Residue by Residue at a Strand-Rich Binding Site: A Minibinder for a Lipocalin-like Protein

A single strand phenylalanine, set among valines, threonines and isoleucines, is the landmark of this binding site. It belongs to the target, a lipocalin-like domain-containing protein from Polaribacter. The binder is a minibinder of 75 residues. Structures and outcomes alike are computed by a model; nothing here has been measured.

Target sequence: MKILKFILVVYISLAFTSCSDDSAEAPFSLSKDNLAGTYNINSLSIDTTVTSVTEVSGISVPFTVATSTSIGDTFQVVFVLSENGSYSASGAYRIVSTIMPAVGSPVTNTEIINFSDSGTYQLNTTNNTITFNASTGGDFIEGTLDVVTFNETTVSFTQELEEEIDATTAAIKASISFTRQ

Starting binder sequence: MKKIRRKGKGSSGKLNRIIRRQLFLVFRVAAENFEEIIEYFLSQFGEYIESEEDIAEFVSNAENFKEDIKELLSQ

The predicted pose of the binder on its target:
């Protein structure tokens, strides 16, 4: 037991020594320069949970009303991010939605979405967020999203939102992934 | 006109069109099945509700939600 712990400590120490010598090469960091480029969409999904609330003897009782999963495909979209903080996104894609009411049969819906958006974006590298402000459109991407993956070929975002109508709340999670052309 | 309240990240006063479309789709399906959902809830939990007034309020709120969604979808 003690010998195994000693061997592990020695391996960690040797790894540190090796890493500290020549690890001067900077990673591909999140920046406007490194984000700049033209992208295609890999994937798009939107998950929604609708919850309502009633009161029973002064106690709030939540219940699920419906859920949905929407998946994008058949992408013909060009997404451009510029070093100067401008963006554009335009094209078309298909979205296929499956809605599952708490009781009753699932409903499937298929739509073709066409859009043309442009505007500005800002990065916050402290919390890894990106904020889009549309000047035209605002149909594809808007507001503040979390940057989940970023490397030389791929960038992905998520957005979590909550919407209310009366005593009913929709919790929304959108995920989108892009590949550099 | 009913007020939609937004909470969470990315709320700059405007939802993108795709999220708004998906939201209306799920609300429409929810509203079309709401009576069955209410009946199911009452069948599972109704014995724990001690007041006929609480049951009536629950049903009334469900009818209001259904009508509100229908109104929104007609715009």
């Amino acid at each position: 037991m003690k010998i195994l712990k000693f061997i592990l400590v020695v391996y960690i120490s040797l790894a540190f020594t090796s890493c500290s010598d020549d690890s001067a090469e900077a990673p591909f960091s999140l920046s406007k320069d490194n984000l700049a480029g033209t992208y295609n969409i890999n994937s798009l999904s939107i998950d929604t949970t609708v919850t309502s609330v009633t009161e029973v003897s002064g106690i709030s009782v939540p219940f699920t009303v419906a859920t949905s999963t929407s998946i994008g495909d058949t992408f013909q979209v060009v997404f451009v991010l510029s070093e100067n903080g401008s963006y554009s996104a335009s094209g078309a894609y298909r979205i296929v939605s499956t809605i599952m009411p708490a009781v009753g049969s699932p409903v499937t819906n298929t739509e073709i979405i066409n859009f043309s958006d442009s505007g500005t974006y800002q990065l916050n590298t402290t919390n890894n967020t990106i904020t889009f402000n549309a000047s035209t459109g605002g149909d594809f991407i808007e507001g503040t999203l979390d940057v989940v993956t970023f490397n030389e070929t791929t960038v992905s975002f998520t957005q979590e939102l909550e919407e209310e109508i009366d005593a009913t709340t929709a919790a929304i999670k959108a995920s989108i992934s892009f590949t550099r052309q | 006109m009913k007020k939609i309240r937004r909470k969470g990240k990315g709320s700059s006063g405007k939802l993108n069109r795709i999220i708004r479309r998906q939201l209306f789709l799920v609300f429409r399906v929810a509203a079309e099945n709401f009576e069955e959902i209410i009946e199911y809830f009452l069948s599972q939990f109704g014995e724990y509700i001690e007041s006929e007034e609480d049951i009536a309020e629950f049903v009334s709120n469900a009818e209001n939600f259904k009508e509100d969604i229908k109104e929104l979808l007609s715009q």

The landmark is the target's Phe63. Near it lie Thr54, Val61 and Val65, and further along the strands a nonpolar stretch includes Val50, Ile95 and Ile99. A third region is acidic: Glu162, Glu163, Glu164 and Asp166. The starting binder meets this acidic region with a short basic strand (Arg5, Arg6, Lys7), lays helix 1 across the nonpolar strands, and brings helix 2 up to the segment around Ser57. Each mutant below is built on the running best, which at first is the starting design.

1. The first mutant is Ile4Glu + Leu15Glu. Both binder residues sit in loops, and both rest against the target's Glu163. The pair is worth a look, because it is predicted to leave binding about where it was, so the running best remains the starting design. Glu4 has no steady contact, while Glu15 rests on Leu161 with its charge close to the like charge of Glu163. Arg6 loses its salt bridge with Glu163, but the binder's Lys14 gains one with Glu142, which may offset the loss.

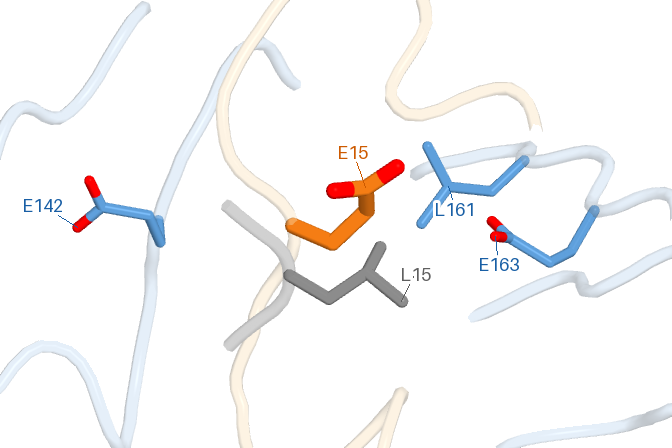
Leu15Glu in the binder, with target residues Glu142, Leu161 and Glu163; the old side chain is gray, the new one orange and the target's residues blue. Throughout, dashed lines are the polar contacts of just the one model drawn; only those that persist from model to model count as bonds in the text.

2. Next comes Gly8Ala + Phe27Val. Gly8, in a loop, makes no steady contact with the target; Phe27, on helix 1, lies against Val50 and Ala170. The pair is likely a setback, with binding predicted to be worse, and it is not carried forward. Neither new side chain can be placed with confidence. Valine is smaller than phenylalanine and may fill the space less well, but the two mutations are not separated here.

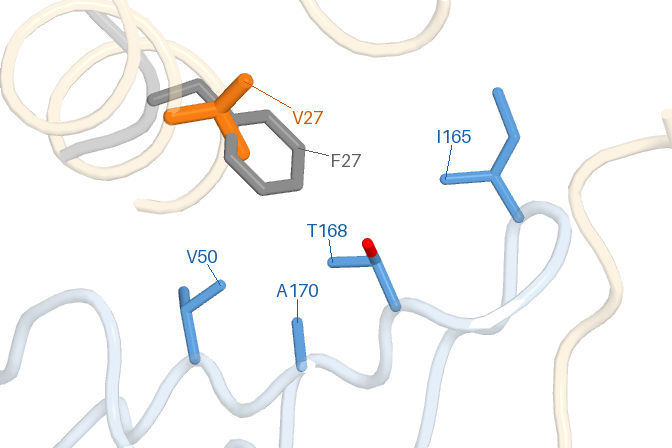
Phe27Val in the binder, with target residues Val50, Ile165, Thr168 and Ala170.

3. Asp54Asn changes the beginning of helix 2, where the side chain of Asp54 hydrogen-bonds to the backbone of the target's Ser57. Here is how this mutant turns out: it is predicted to bind about the same, and the running best is unchanged. Asn54 gives up the hydrogen bond and rests against Val56 instead. That new contact may make up for the lost one.

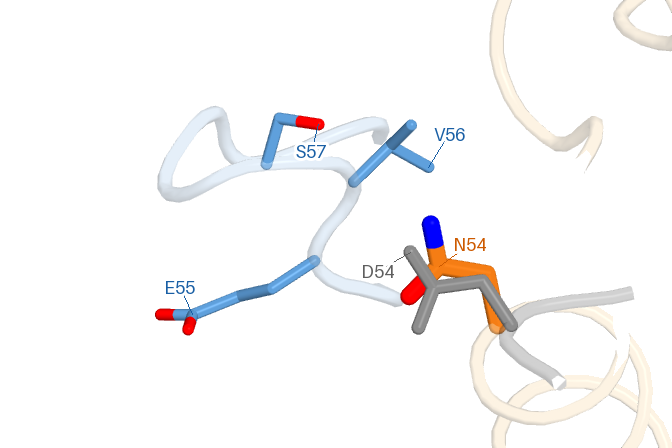
Asp54Asn in the binder, with target residues Glu55, Val56 and Ser57.

4. Arg17Leu + Asp54Gln returns to position 54 and adds the start of helix 1. Arg17 forms a salt bridge with the target's Asp139, and a backbone-to-backbone hydrogen bond as well; Asp54 holds the backbone of Ser57. The pair is worth a look, because it is not predicted to move binding, and the starting design still stands. Leu17 keeps the backbone hydrogen bond but, being uncharged, loses the salt bridge. Gln54 touches Val56 and hydrogen-bonds to Ser57, which may compensate.

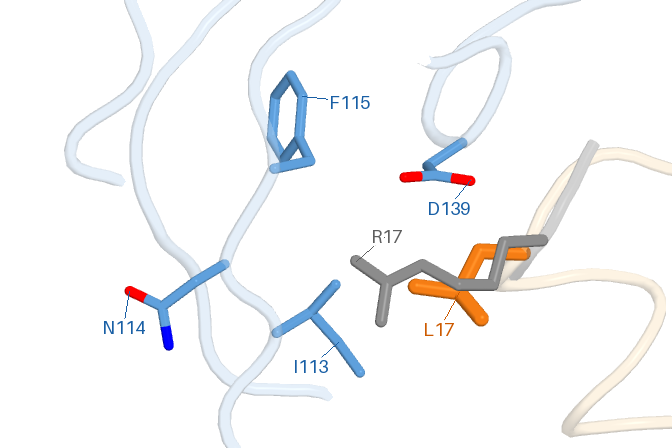
Arg17Leu in the binder, with target residues Ile113, Asn114, Phe115 and Asp139.

5. Tyr40Asp alters helix 1 where Tyr40 lies against the target's Val103. The mutation is likely an improvement: binding is predicted to be better, and the mutant becomes the running best. Asp40 still touches Val103, and nearby Phe41 loses its contact with Val61. These contacts do not explain the gain.

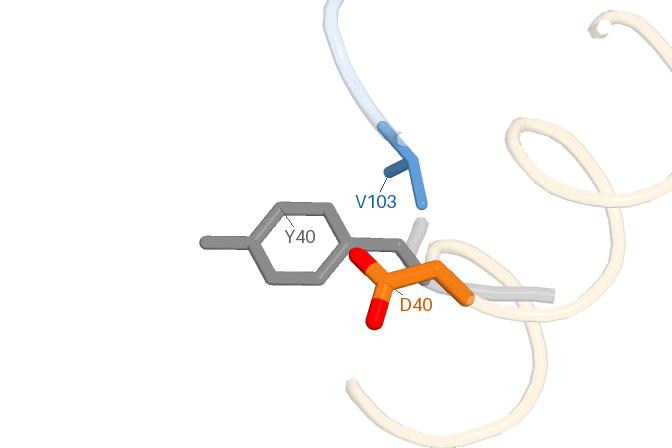
Tyr40Asp in the binder, with target residue Val103.

6. Ile18Met works near the start of helix 1, where Ile18 makes only marginal contact with the target's Ile46, Tyr93, Ile95 and Asp139. Here is the result for this mutant: it is predicted to bind about the same, and Tyr40Asp stays the running best. Met18 settles against Leu44, Ile46 and Tyr93, and its backbone hydrogen-bonds to that of Asp139. One nonpolar side chain has replaced another, which may be why so little changes.

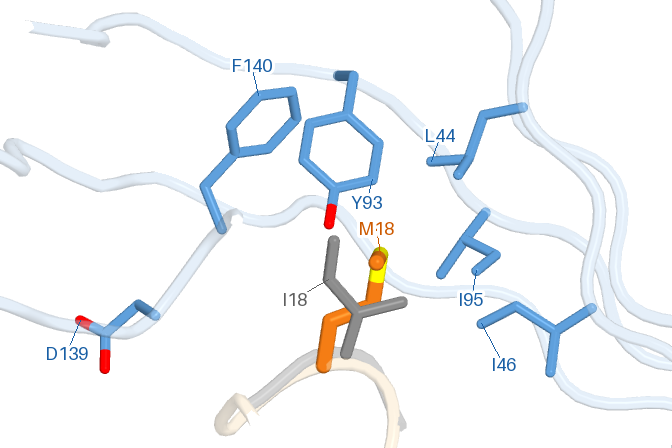
Ile18Met in the binder, with target residues Leu44, Ile46, Tyr93, Ile95, Asp139 and Phe140.

7. Glu57Phe falls on helix 2, where the binder's Glu57 sits close to the like charge of the target's Glu55. The mutation is worth a look, because it is predicted to impair binding, and it is dropped. Phe57 has no reliable placement in the model, so the contacts do not explain the loss. Removing the like charge is evidently not enough to help.

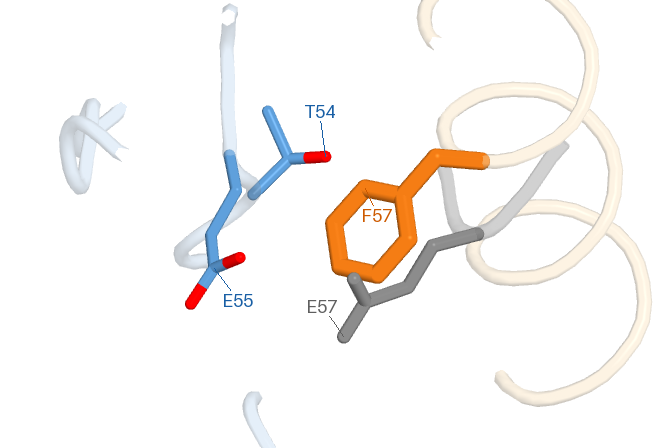
Glu57Phe in the binder, with target residues Thr54 and Glu55.

8. Phe41Arg sits beside position 40 on helix 1, where Phe41 lies against the target's Thr54. The mutation is likely a large improvement, with binding predicted to be far better, and the running best now carries Tyr40Asp and Phe41Arg. Arg41 hydrogen-bonds to Thr54 and also rests against Phe63. Elsewhere, Lys2 reaches Ile165 and Asp166, and Lys9 reaches Thr144, while Phe34 and Ile37 lose contacts with Val65. Arginine's ability to pair a hydrogen bond with packing probably suits this mixed spot.

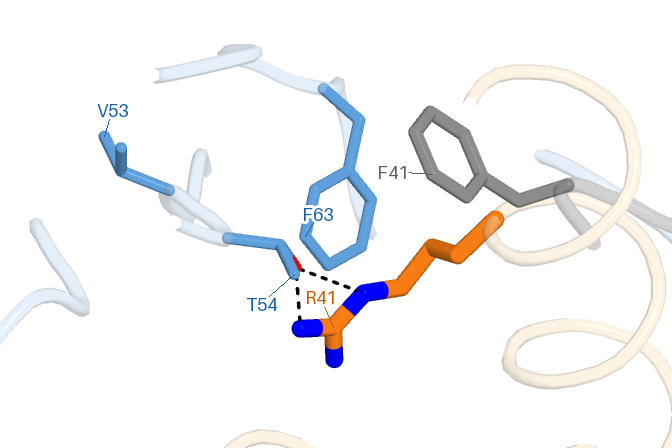
Phe41Arg in the binder, with target residues Val53, Thr54 and Phe63.

9. Lys2Tyr + Glu57Asp touches both ends of the binder's footprint. Lys2, in the leading loop, forms a salt bridge with the target's Asp166 and lies against Ile165. Glu57 now rests on Val56, and its side chain hydrogen-bonds to the backbone of Ser57. Here is how the double mutant fares: it is predicted to bind far worse, and the running best is kept. Tyr2 finds no steady contact, and Asp57 only grazes Glu55. Salt bridges from Lys7 to Glu164 and from Arg20 to Glu163 go too. Loss of charge pairing probably contributes, though neither mutation can be blamed alone.

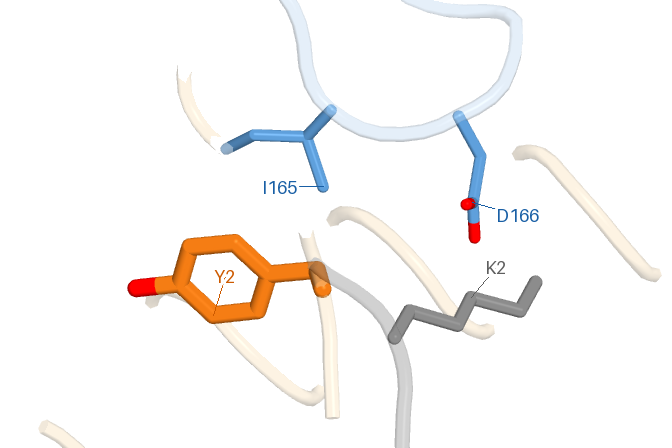
Lys2Tyr in the binder, with target residues Ile165 and Asp166.

10. Val26Thr is a small change in the middle of helix 1, where Val26 lies against the target's Thr48, Val50 and Ile99. The mutation is worth a look, because it is predicted to impair binding, and it is not kept. Thr26 hydrogen-bonds to Ser68 and touches Ala66, Ser68 and Ile99, but its contacts with Thr48 and Val50 are gone. A more polar side chain probably suits this largely nonpolar patch less well.

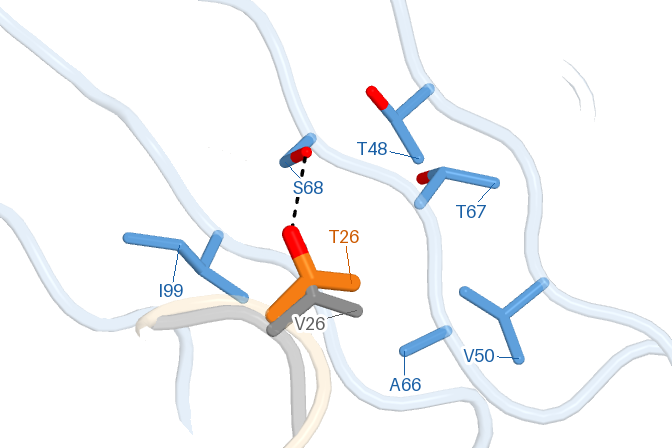
Val26Thr in the binder, with target residues Thr48, Val50, Ala66, Thr67, Ser68 and Ile99.

11. Glu57Arg tests position 57 alone, reversing its charge. In the running best, Glu57 rests on the target's Val56 and its side chain hydrogen-bonds to the backbone of Ser57. The mutation is likely a serious setback, predicted to bind far worse, and the running best stands. Arg57 makes only slight contact with Glu55, even though their charges are opposite. Loss of the hydrogen bond to Ser57 is a likely part of the cost.

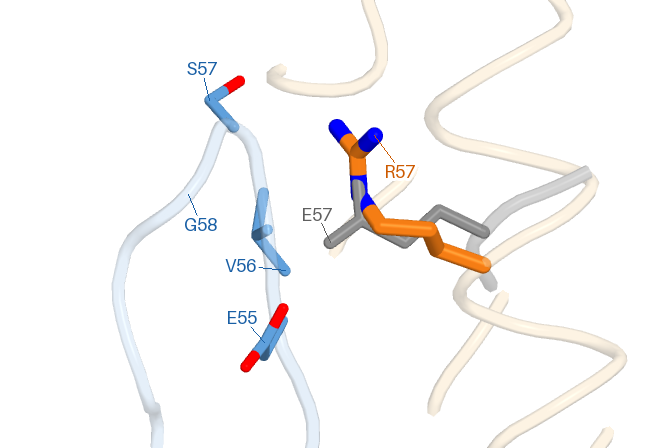
Glu57Arg in the binder, with target residues Glu55, Val56, Ser57 and Gly58.

12. Asn16Pro + Gln22Asp changes the loop before helix 1 and a position within that helix. Asn16 touches the target's Asp139 and Phe140, and its side chain hydrogen-bonds to the backbone of Phe140. Gln22 hydrogen-bonds to Ser70 and Ser97. Here is the outcome for this pair: it is predicted to bind better, and both mutations join the running best. Pro16 moves to Ile141 and Glu142; Asp22 keeps Ser70 and touches Ile46. Arg17 and Ile18 both gain backbone hydrogen bonds with Asp139, which may help, but the credit cannot be divided.

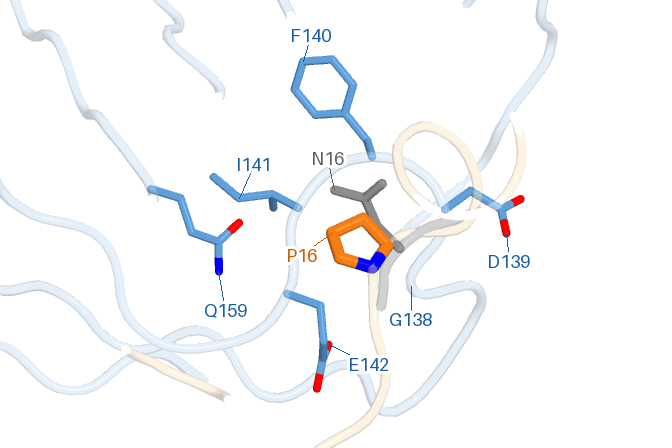
Asn16Pro in the binder, with target residues Gly138, Asp139, Phe140, Ile141, Glu142 and Gln159.

13. Ser11Ala + Asn61Ser pairs a loop position with one on helix 2. Ser11 has only a faint contact with the target's Leu161. Asn61 lies against Thr54 and Glu55, and its side chain hydrogen-bonds to the backbone of Glu55. The pair is worth a look, because it is predicted to improve binding, and both mutations are carried forward. Ala11 has no steady contact, and Ser61 keeps every contact Asn61 had. Elsewhere, Asn33 gains a hydrogen bond to the backbone of Val103 and Ile37 reaches Phe63; these may matter, but the mutated positions themselves do not explain the gain.

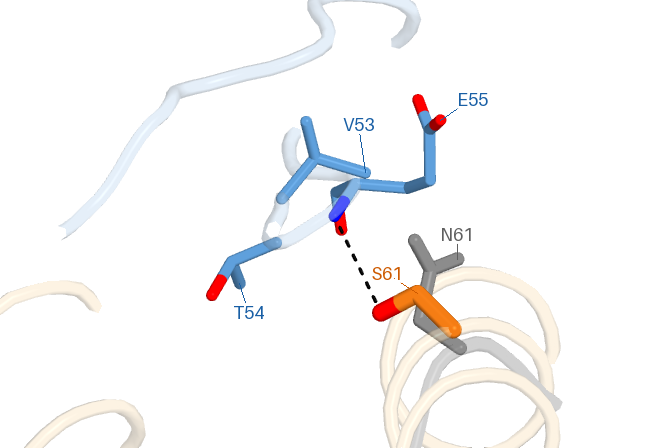
Asn61Ser in the binder, with target residues Val53, Thr54 and Glu55.

14. Val26Ile enlarges the side chain at position 26, where Val26 now lies against the target's Val50 and Ile99. The mutation is likely a wash, with predicted binding about the same, and the running best is unchanged. Ile26 touches Thr48, Val50, Ala66 and Thr67 but leaves Ile99, as does neighboring Leu25. The side chain is still nonpolar, and gains and losses may balance.

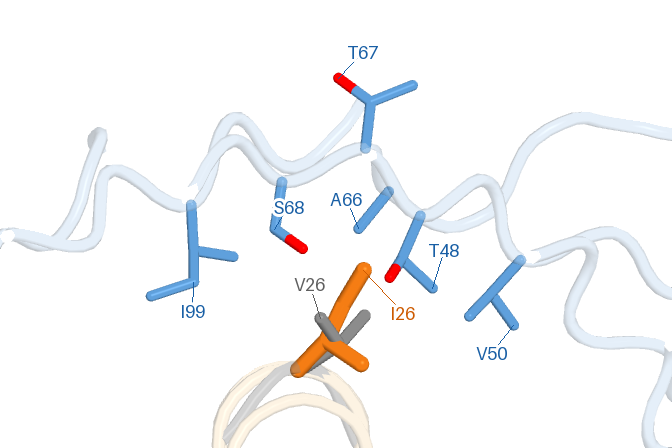
Val26Ile in the binder, with target residues Thr48, Val50, Ala66, Thr67, Ser68 and Ile99.

15. Val26Pro + Glu57Arg combines two positions already visited. Val26 touches the target's Val50 and Ile99; Glu57 rests on Glu55, and its side chain hydrogen-bonds to the backbones of Ser57 and Gly58. Here is how the pair comes out: it is predicted to bind far worse, and it is discarded. Pro26 touches Thr48 and Val50, while Arg57 has no steady contact. Arg17 also loses its salt bridge with Asp139. Glu57Arg was costly by itself, so it may account for much of this, and proline's share is unknown.

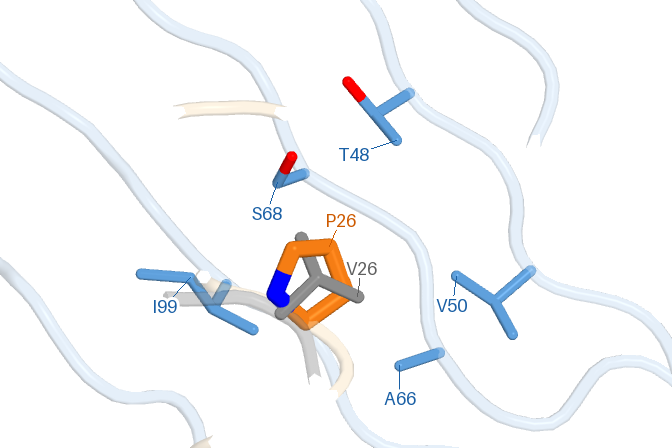
Val26Pro in the binder, with target residues Thr48, Val50, Ala66, Ser68 and Ile99.

16. Leu72Phe lies near the end of helix 2, where Leu72 rests against the target's Ile165. The mutation is worth a look, because it is predicted to leave binding about the same, and the running best holds. The larger Phe72 touches Glu163, Glu164, Ile165 and Thr168. Against that, Leu15 loses Glu163 and Arg17 loses its salt bridge with Asp139, which may cancel the benefit.

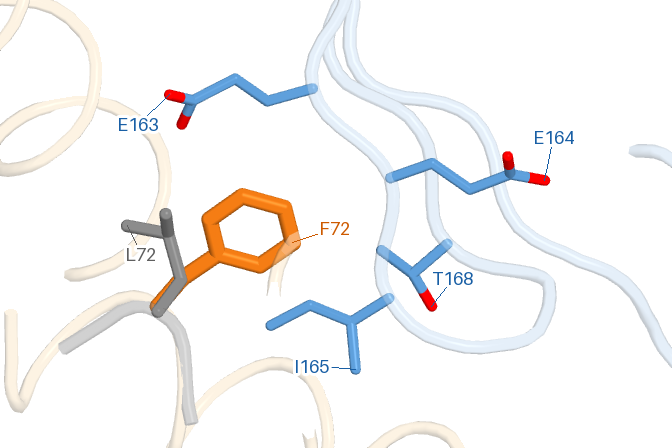
Leu72Phe in the binder, with target residues Glu163, Glu164, Ile165 and Thr168.

17. Ala30Ile + Ile49Val pairs a helix 1 position with a loop position. Ala30 only brushes the target's Val65, and Ile49 has no steady contact. The pair is likely a wash, predicted to bind about the same, and neither mutation is kept. Ile30 reaches Val50, Val65 and Ala66, as a larger nonpolar side chain might; Val49 grazes Val56. Arg6 and Leu15 lose contact with Glu163, which may offset the added packing.

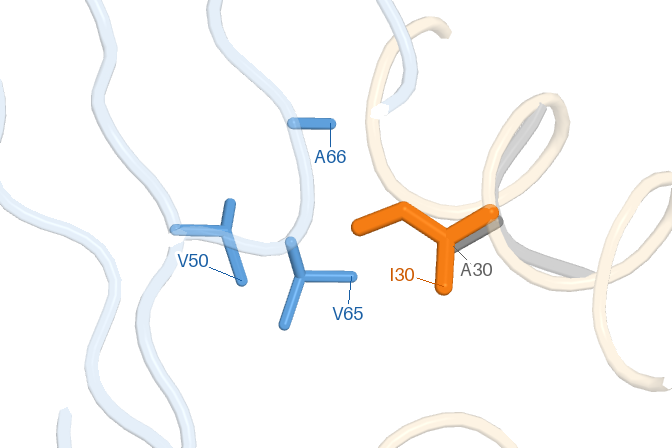
Ala30Ile in the binder, with target residues Val50, Val65 and Ala66.

18. Pro16Ser + Arg41Ile revisits two positions changed earlier. Pro16 touches the target's Ile141 and Glu142; Arg41 hydrogen-bonds to Thr54 and rests on Phe63. Here is the result for this pair: it is predicted to bind worse, and the running best is retained. Ser16 keeps only Ile141. Ile41 touches Thr54 and Phe63 but, with a nonpolar side chain, cannot hydrogen-bond to Thr54. That loss may contribute, though the two mutations are not separated.

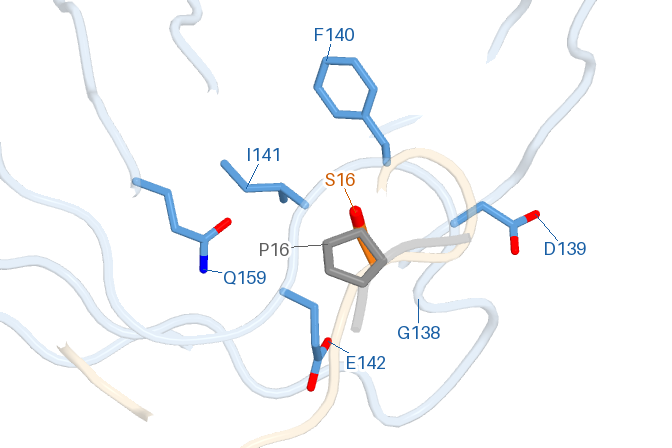
Pro16Ser in the binder, with target residues Gly138, Asp139, Phe140, Ile141, Glu142 and Gln159.

The overall best is therefore the design reached with Ser11Ala + Asn61Ser. It carries six mutations relative to the start: Ser11Ala, Asn16Pro, Gln22Asp, Tyr40Asp, Phe41Arg and Asn61Ser. It is predicted to bind far better than the starting design.

Final binder sequence: MKKIRRKGKGASGKLPRIIRRDLFLVFRVAAENFEEIIEDRLSQFGEYIESEEDIAEFVSSAENFKEDIKELLSQ

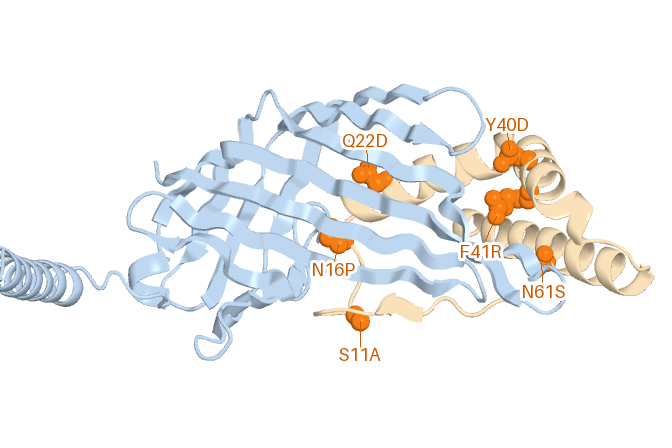
The whole final complex, with the target pale blue, the binder pale orange and the side chains that differ from the start shown as orange spheres.

What does this target want from a binder? Facing its acidic region, the predictions favor basic side chains. In the final model Lys2 pairs with Asp166, Arg5 and Lys7 with Glu164, Arg6 with Glu163, and Lys9 with Asp146. Replacing Lys2 with tyrosine came with a large predicted loss, though alongside a change at position 57.

Across the nonpolar strands, helix 1 needs nonpolar side chains. Position 26 accepts valine or isoleucine, while threonine is predicted to be worse. Position 18 accepts isoleucine or methionine. Phe27 is probably best left large, although its only test came with a second mutation.

Near Phe63 and Thr54, position 41 favors arginine, which can hydrogen-bond and pack at once. Phenylalanine is clearly worse there in the predictions, and isoleucine did poorly in a pair. Beside it, aspartate is favored over tyrosine at position 40, for reasons the contacts do not show.

At the segment around Ser57, keep Glu57, whose side chain reaches the target's backbone. Phenylalanine and arginine are each predicted to be worse alone, and aspartate is doubtful, having been tried only with Lys2Tyr. Position 54 is more forgiving: asparagine is tolerated, and so is glutamine in a pair.

Proline at 16 with aspartate at 22, and alanine at 11 with serine at 61, are favored as pairs; their separate worth is unknown. Finally, added bulk is no guarantee: larger side chains at 72, and at 30 in a pair, gained contacts without any predicted gain in binding.